Mutating a nanobody against a HicB-like antitoxin

The starting design is a 123-residue nanobody that sets all three binding loops against a HicB-like antitoxin domain-containing protein from candidate-phyla bacteria. All structures, and every verdict on whether binding rises, falls or holds, are computed rather than measured.

Target: MKKTGTAHKIYNYIAIFDPAEEGGFNVSFPAFPGCVTFGKTFEEAKGKAREVLGLWLEELFARRERIPMRKSRPIIDEVEVTVRTR

Starting nanobody: QVQLQESGGGLVQAGGSLRVSCAASGRTLSLYSSAWFRQAPGKEREFLAAMDPYGRTYYGDSVRGRFTISRDYAKNSVDLQLDGLRPEDTAVYYCAAKLGSWGVGRLESYSYWGQGTQVTVSS

In silico complex, binder last:
């Protein structure tokens, strides 16, 4: 008969990669205030982002807390303004 | 989920130095905020130092300039260098960790704790 392993579910959340002054990237997740990490390179930051988000979700599941779900994807863009500074 | 074990405590003369270490198992500690607290008999547990997941450091007022927090990535540990020790620094030193960068100085924000290591400073 078919053998069923551990159930897995894929989650997708927006991560913000902010270039740090001394190089590398500060990482945050808008859906999870305080879920943050840092990588010296973009590739390291991406790997650590995946890792810390996984840990965050594991703790939410362990506490039986609600996982934020969204109906649609957010739009992230820049808004330009000109302001008189003198 | 993350298990923390302190080491490096002991007896030291006033004016001396000691390094306490907090090794983590099961998880990469640098993904957590980690902190050191201490508790002397009859006193409340006191915040000493923390490092957040960005690598920023924070120090309590009573120990600023004397204690230094650092990470050892190879050992998966967060360490506290204790310099200029005084008899009033005698306490059990506790390591703590949590996910997230909020409230690093607040005792109640930490979810994972070690058993503590005794530091005794003789006059």

Numbering is sequential along each chain, not by antibody convention. In CDR1, Arg27, Leu31 and Tyr32 lie along the target's helix around Leu55. In CDR2, Pro53 and Tyr54 cover the target's strands around Val36. In CDR3, Leu99 meets the helix, Ser101 and Trp102 reach the target's Pro33–Gly34 loop, and Ser111 and Tyr112 hydrogen-bond to target Arg63 and Glu59, respectively. Each candidate is made from the best design so far, called the template.

The first candidate puts glycine in place of Tyr54, which rests against target Asn26, Val36 and Thr37. The mutation greatly weakens predicted binding. No reliable placement of the nanobody emerges, plausibly because glycine leaves nothing to cover these strands.

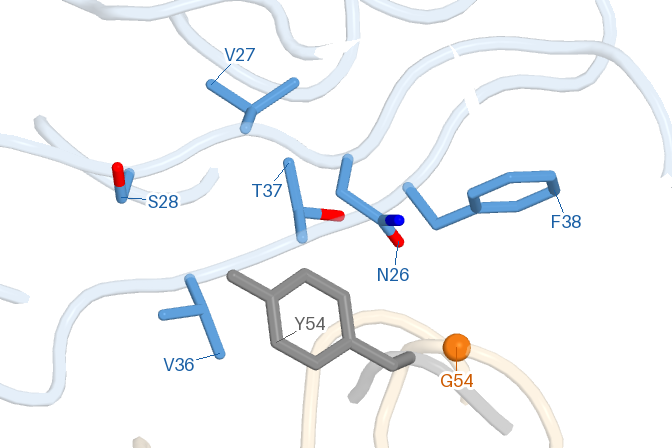
Glycine (orange) in place of Tyr54 (gray), with target residues including Asn26, Val36 and Thr37 in blue. These views use one predicted model apiece and draw its polar contacts as dashes; a bond that most other predictions lack is treated as absent in the text.

Next comes arginine in place of Gly55, which has no consistent contact with the target. This is predicted to benefit binding, and the candidate becomes the template. Arg55 lies against target Glu22 and Phe38 and forms a salt bridge with the glutamate, so both length and charge probably help.

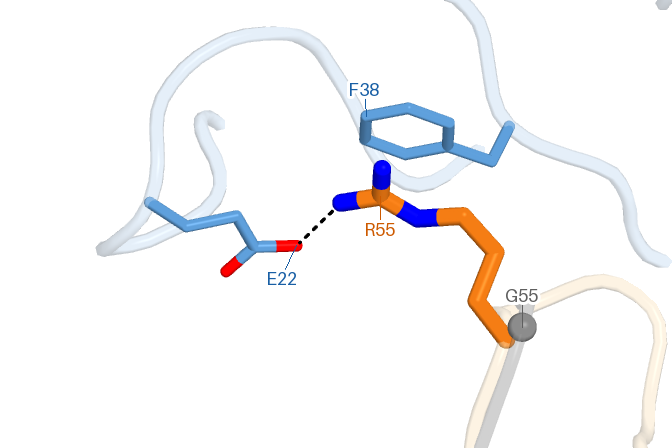
Arginine in place of Gly55, with target Glu22 and Phe38.

Glycine in place of Ser30, which grazes target Lys48, is paired with leucine in place of Arg55, the partner of target Glu22 and Phe38. Here modelled binding falls sharply. Leu55 keeps Phe38 but loses the salt bridge, Gly30 makes no lasting contact, and binder Leu31 leaves target Val52. Lost charge pairing is a likely cause, though a floppier CDR1 could contribute.

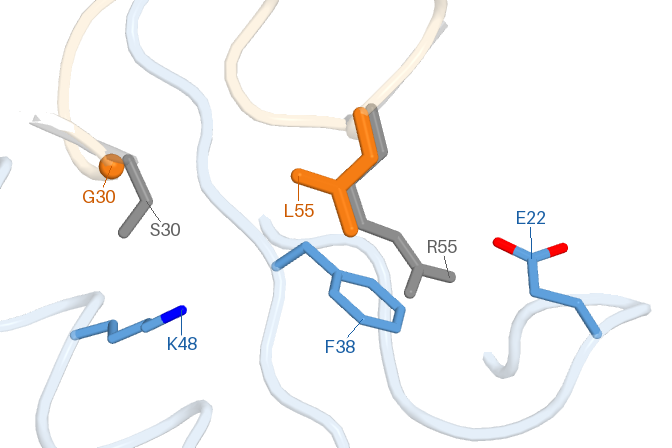
Leucine in place of Arg55 and glycine in place of Ser30, with target Glu22, Phe38 and Lys48.

Another pair puts proline in place of Arg27 and asparagine in place of Tyr54. Arg27 touches target Leu55 and pairs with Glu58; Tyr54, besides its original contacts, now touches target Val27 and hydrogen-bonds to its backbone. The interaction is expected to be disfavoured. Pro27 keeps only Leu55, while Asn54 touches target Val36 and hydrogen-bonds to Asn26 and the Thr37 backbone. These bonds apparently cannot repay the lost salt bridge and ring packing.

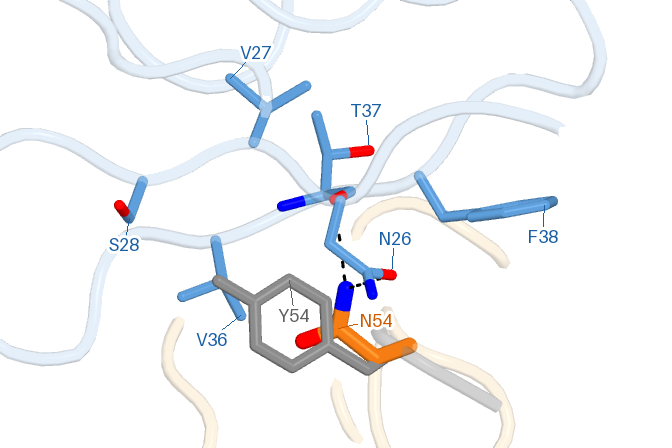
Asparagine in place of Tyr54, with target Asn26, Val27, Val36 and Thr37.

Aspartate in place of Ser30, beside target Lys48, comes with arginine in place of Trp102, which leans on target Pro33 and Gly34. Predicted affinity increases, and both mutations enter the template. Asp30 forms a salt bridge with Lys48 and Arg102 keeps the loop contacts, although binder Leu31 and Tyr112 stop packing against target Val52 and Glu59, respectively. The new charge pair is an attractive explanation, but this candidate cannot separate the mutations.

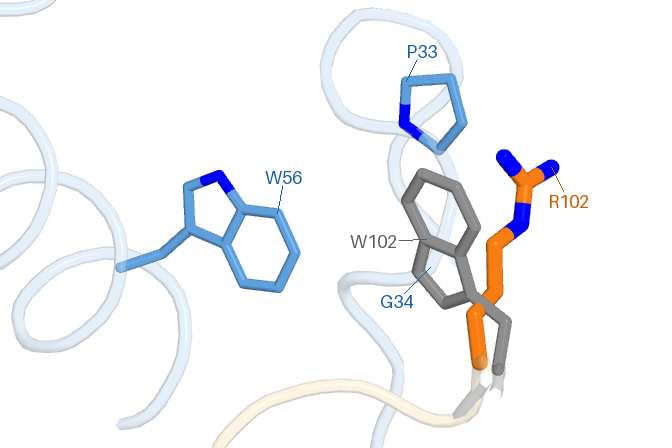
Arginine in place of Trp102, with target Pro33, Gly34 and Trp56.

Proline in place of Leu31, which lies against target Lys48 and Glu51, accompanies tyrosine in place of Arg106, which has no regular target partner. All told, this candidate is predicted to bind much more weakly. Pro31 touches target Val52 and Leu55 instead, and Tyr106 remains unengaged. Proline may distort CDR1, though an indirect effect of Tyr106 is possible.

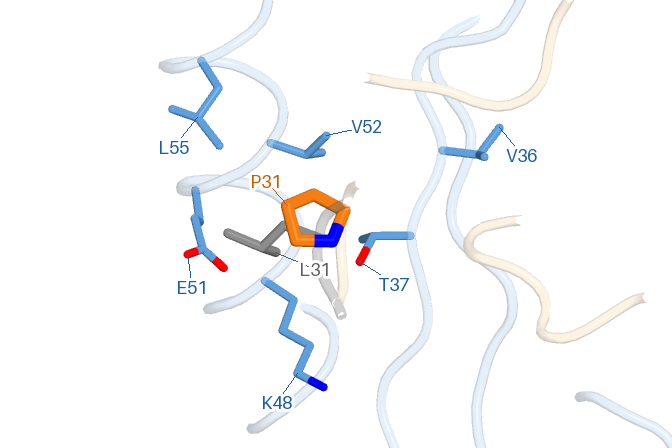
Proline in place of Leu31, with target Lys48, Glu51, Val52 and Leu55.

Threonine in place of Pro53 alters a contact with target Val36. The mutation greatly weakens computed binding and leaves the nanobody's placement uncertain. Proline's rigid ring may hold CDR2 in a shape that fits the strands.

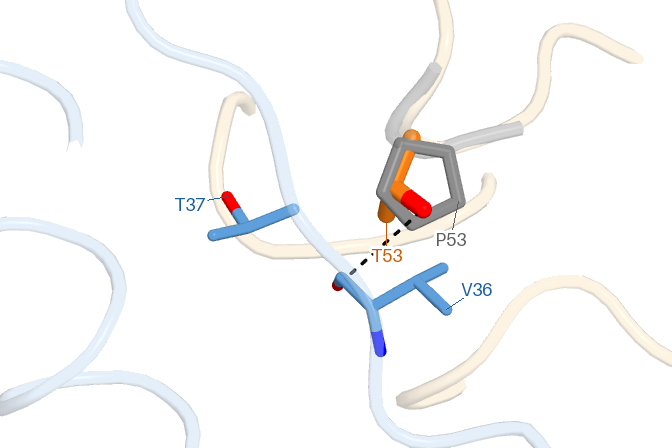
Threonine in place of Pro53, with target Val36 and Thr37.

Tyrosine in place of Arg102 changes the side chain over target Pro33 and Gly34. It is predicted to be about neutral, so the template stands. Tyrosine touches the same residues, suggesting that this contact needs no positive charge.

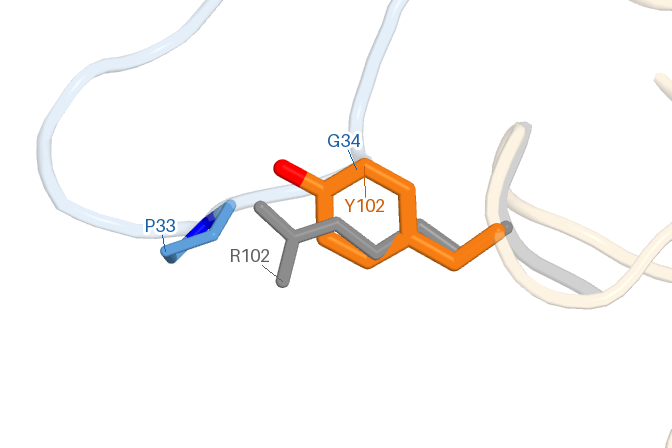
Tyrosine in place of Arg102, with target Pro33 and Gly34.

Glutamine in place of Tyr54, on the target's strands, is combined with phenylalanine in place of Leu99, which nestles against target Leu55, Trp56 and Glu59. Here predicted binding drops steeply, with no dependable bound arrangement. Glutamine may be too polar or phenylalanine too bulky, but their effects cannot be separated.

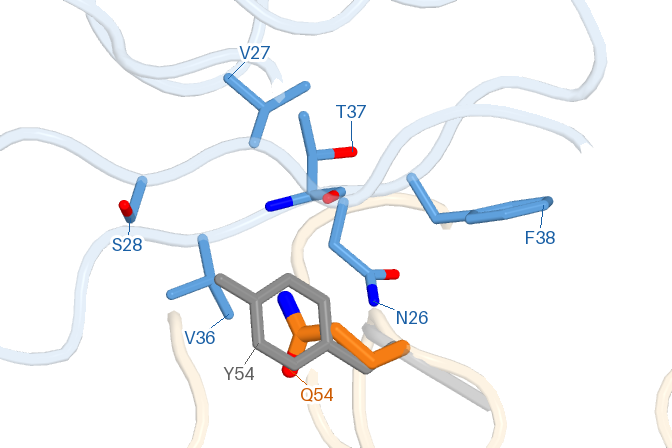
Glutamine in place of Tyr54, laid onto the template's pose beside target Asn26, Val36 and Thr37.

Asparagine in place of Asp30 alters the salt-bridge partner of target Lys48. The modelled interaction is disfavoured. Asn30, similar in size but uncharged, only brushes the lysine, which argues that the negative charge matters.

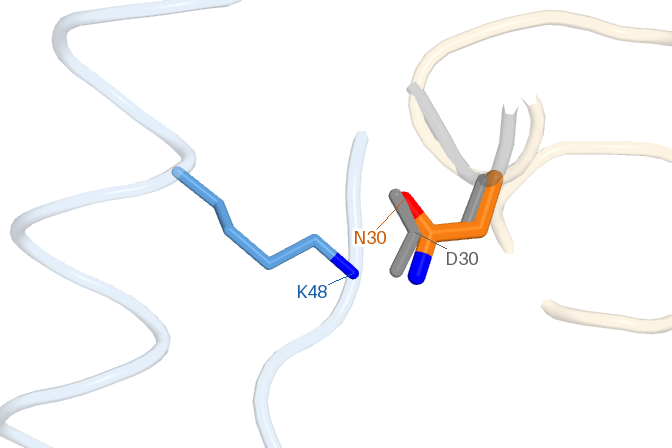
Asparagine in place of Asp30, with target Lys48.

Leucine in place of Tyr54 and serine in place of Arg102 change the contacts with the target's strands and Pro33–Gly34 loop, respectively. Predicted affinity roughly matches that of the template, which stays. Leu54 retains target Asn26, Val36 and Thr37 but loses Val27, Ser102 skims target Gly34, and binder Arg55 gains packing against target Glu22. Hydrophobic bulk at position 54 may thus matter more than tyrosine's hydrogen bond.

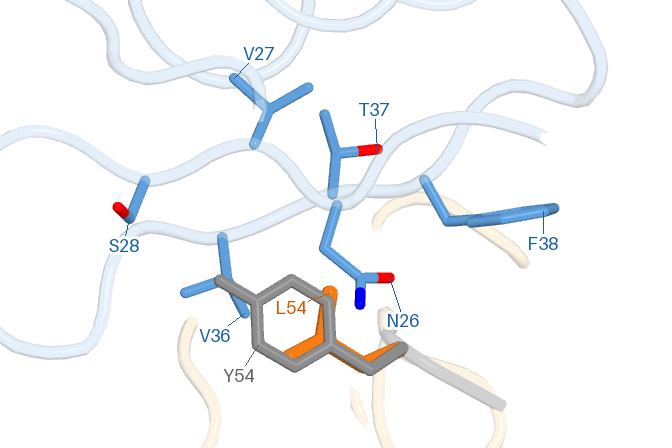
Leucine in place of Tyr54, with target Asn26, Val27, Val36 and Thr37.

Aspartate in place of Leu99, which sits against target Leu55, Trp56 and Glu59, comes with histidine in place of Arg102, over target Pro33 and Gly34. Altogether, this candidate is predicted to bind far more weakly, and it finds no settled position on the target. A negative charge among hydrophobic side chains and beside Glu59 is a plausible cause, though histidine's share is unknown.

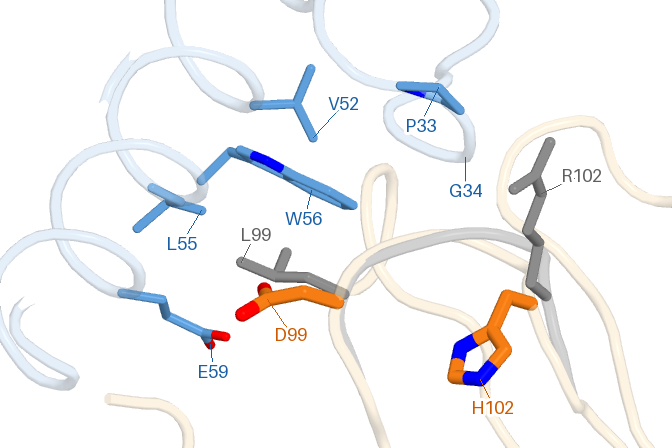
Histidine in place of Arg102 and aspartate in place of Leu99, laid onto the template's pose beside target Pro33, Gly34, Leu55, Trp56 and Glu59.

Serine in place of Arg102, over the same target loop, now accompanies arginine in place of Lys98, which lacks a stable target contact. The pair weakens predicted binding. Arg98 grazes target Trp56, Ser102 has no lasting partner, and binder Tyr54 loses its packing on target Val27. Serine was tolerated alongside Leu54, which casts suspicion on Arg98 without proving it responsible.

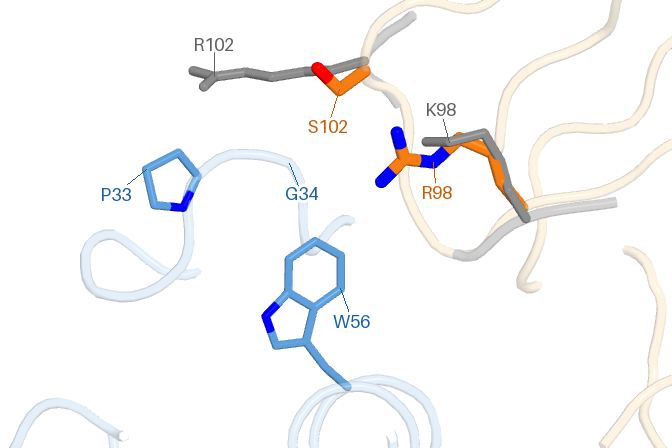
Serine in place of Arg102 and arginine in place of Lys98, with target Pro33, Gly34 and Trp56.

Lysine in place of Arg102 exchanges one positive side chain for another over target Pro33 and Gly34. This is predicted to be roughly neutral, and the template is unchanged. Lysine touches both residues too, so this site appears undemanding about shape.

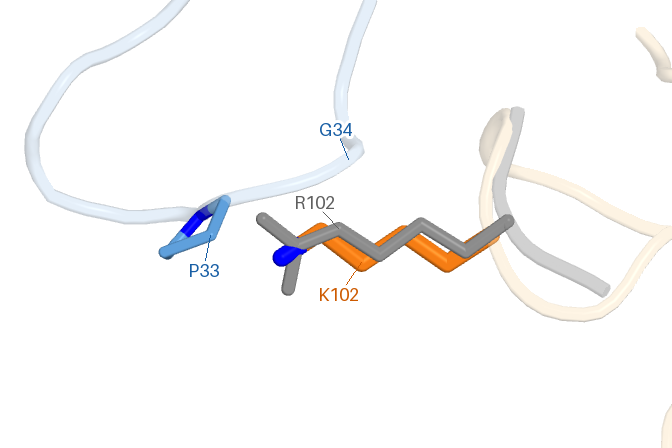
Lysine in place of Arg102, with target Pro33 and Gly34.

The next candidate has leucine in place of Ser101, whose backbone hydrogen-bonds to that of target Gly34. Here modelled binding holds about steady, and the template keeps serine. Leu101 preserves the backbone bond and reaches target Val36, but binder Tyr54 stops packing against target Val27, and binder Arg102 leaves the target loop. The gain and losses may cancel.

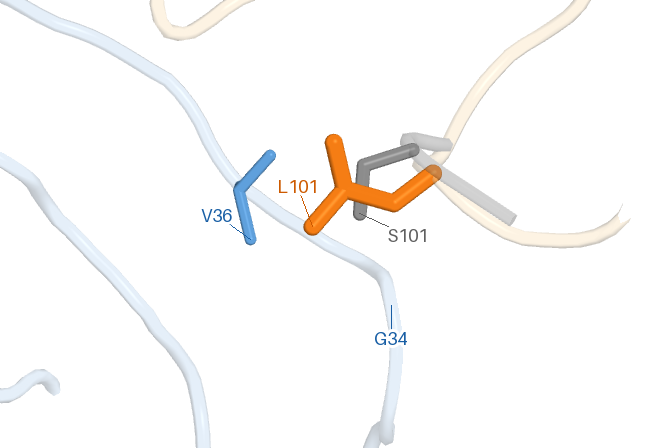
Leucine in place of Ser101, with target Gly34 and Val36.

Aspartate in place of Gly100 adds a side chain where the binder lightly contacts target Gly34 and Trp56. The interaction is expected to be favoured, and this candidate becomes the template. Asp100 rests against Trp56, while binder Ser101 and Arg102 gain hydrogen bonds to the backbones of target Gly34 and Pro33, respectively. No salt bridge appears, so the benefit may come from added packing and a less flexible CDR3.

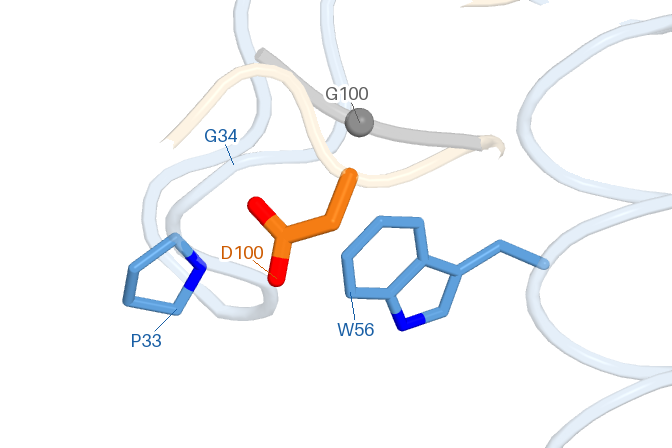
Aspartate in place of Gly100, with target Pro33, Gly34 and Trp56.

That candidate is the best design overall. It carries aspartate in place of both Ser30 and Gly100, and arginine in place of both Gly55 and Trp102. Its interface is confidently modelled, and it is predicted to bind far better than the starting nanobody.

Final nanobody: QVQLQESGGGLVQAGGSLRVSCAASGRTLDLYSSAWFRQAPGKEREFLAAMDPYRRTYYGDSVRGRFTISRDYAKNSVDLQLDGLRPEDTAVYYCAAKLDSRGVGRLESYSYWGQGTQVTVSS

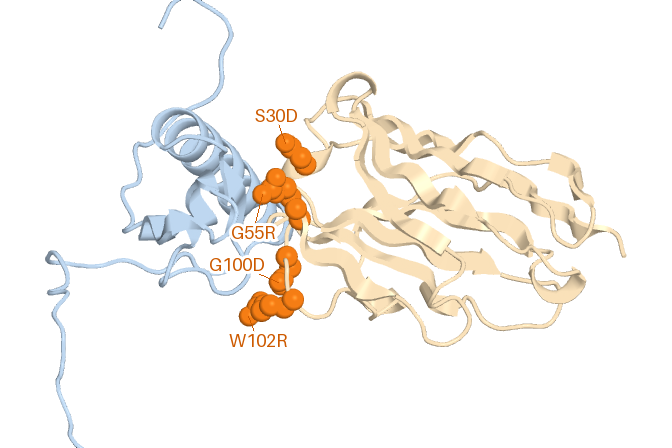
The whole final complex, with the target in pale blue, the binder in pale orange and the side chains that differ from the start as orange spheres.

Against this target, the predictions favour hydrophobic contacts flanked by matched charges. On the target's strands, they favour binder Pro53 and a bulky hydrophobic residue at 54, either tyrosine or apparently leucine. On the helix, they favour keeping binder Leu31 and Leu99, although these were changed only in paired mutations. Binder Asp30 and Arg55 supply salt bridges to target Lys48 and Glu22, alongside the original one from binder Arg27 to target Glu58. In CDR3, aspartate is preferred to glycine at 100, while 101 accepts serine or leucine and 102 accepts varied side chains. The predictions argue against glycine at 54, threonine at 53 and removing the paired charges. Less certainly, they also discourage polar amides at 54, proline in CDR1, arginine at 98, and aspartate or phenylalanine at 99.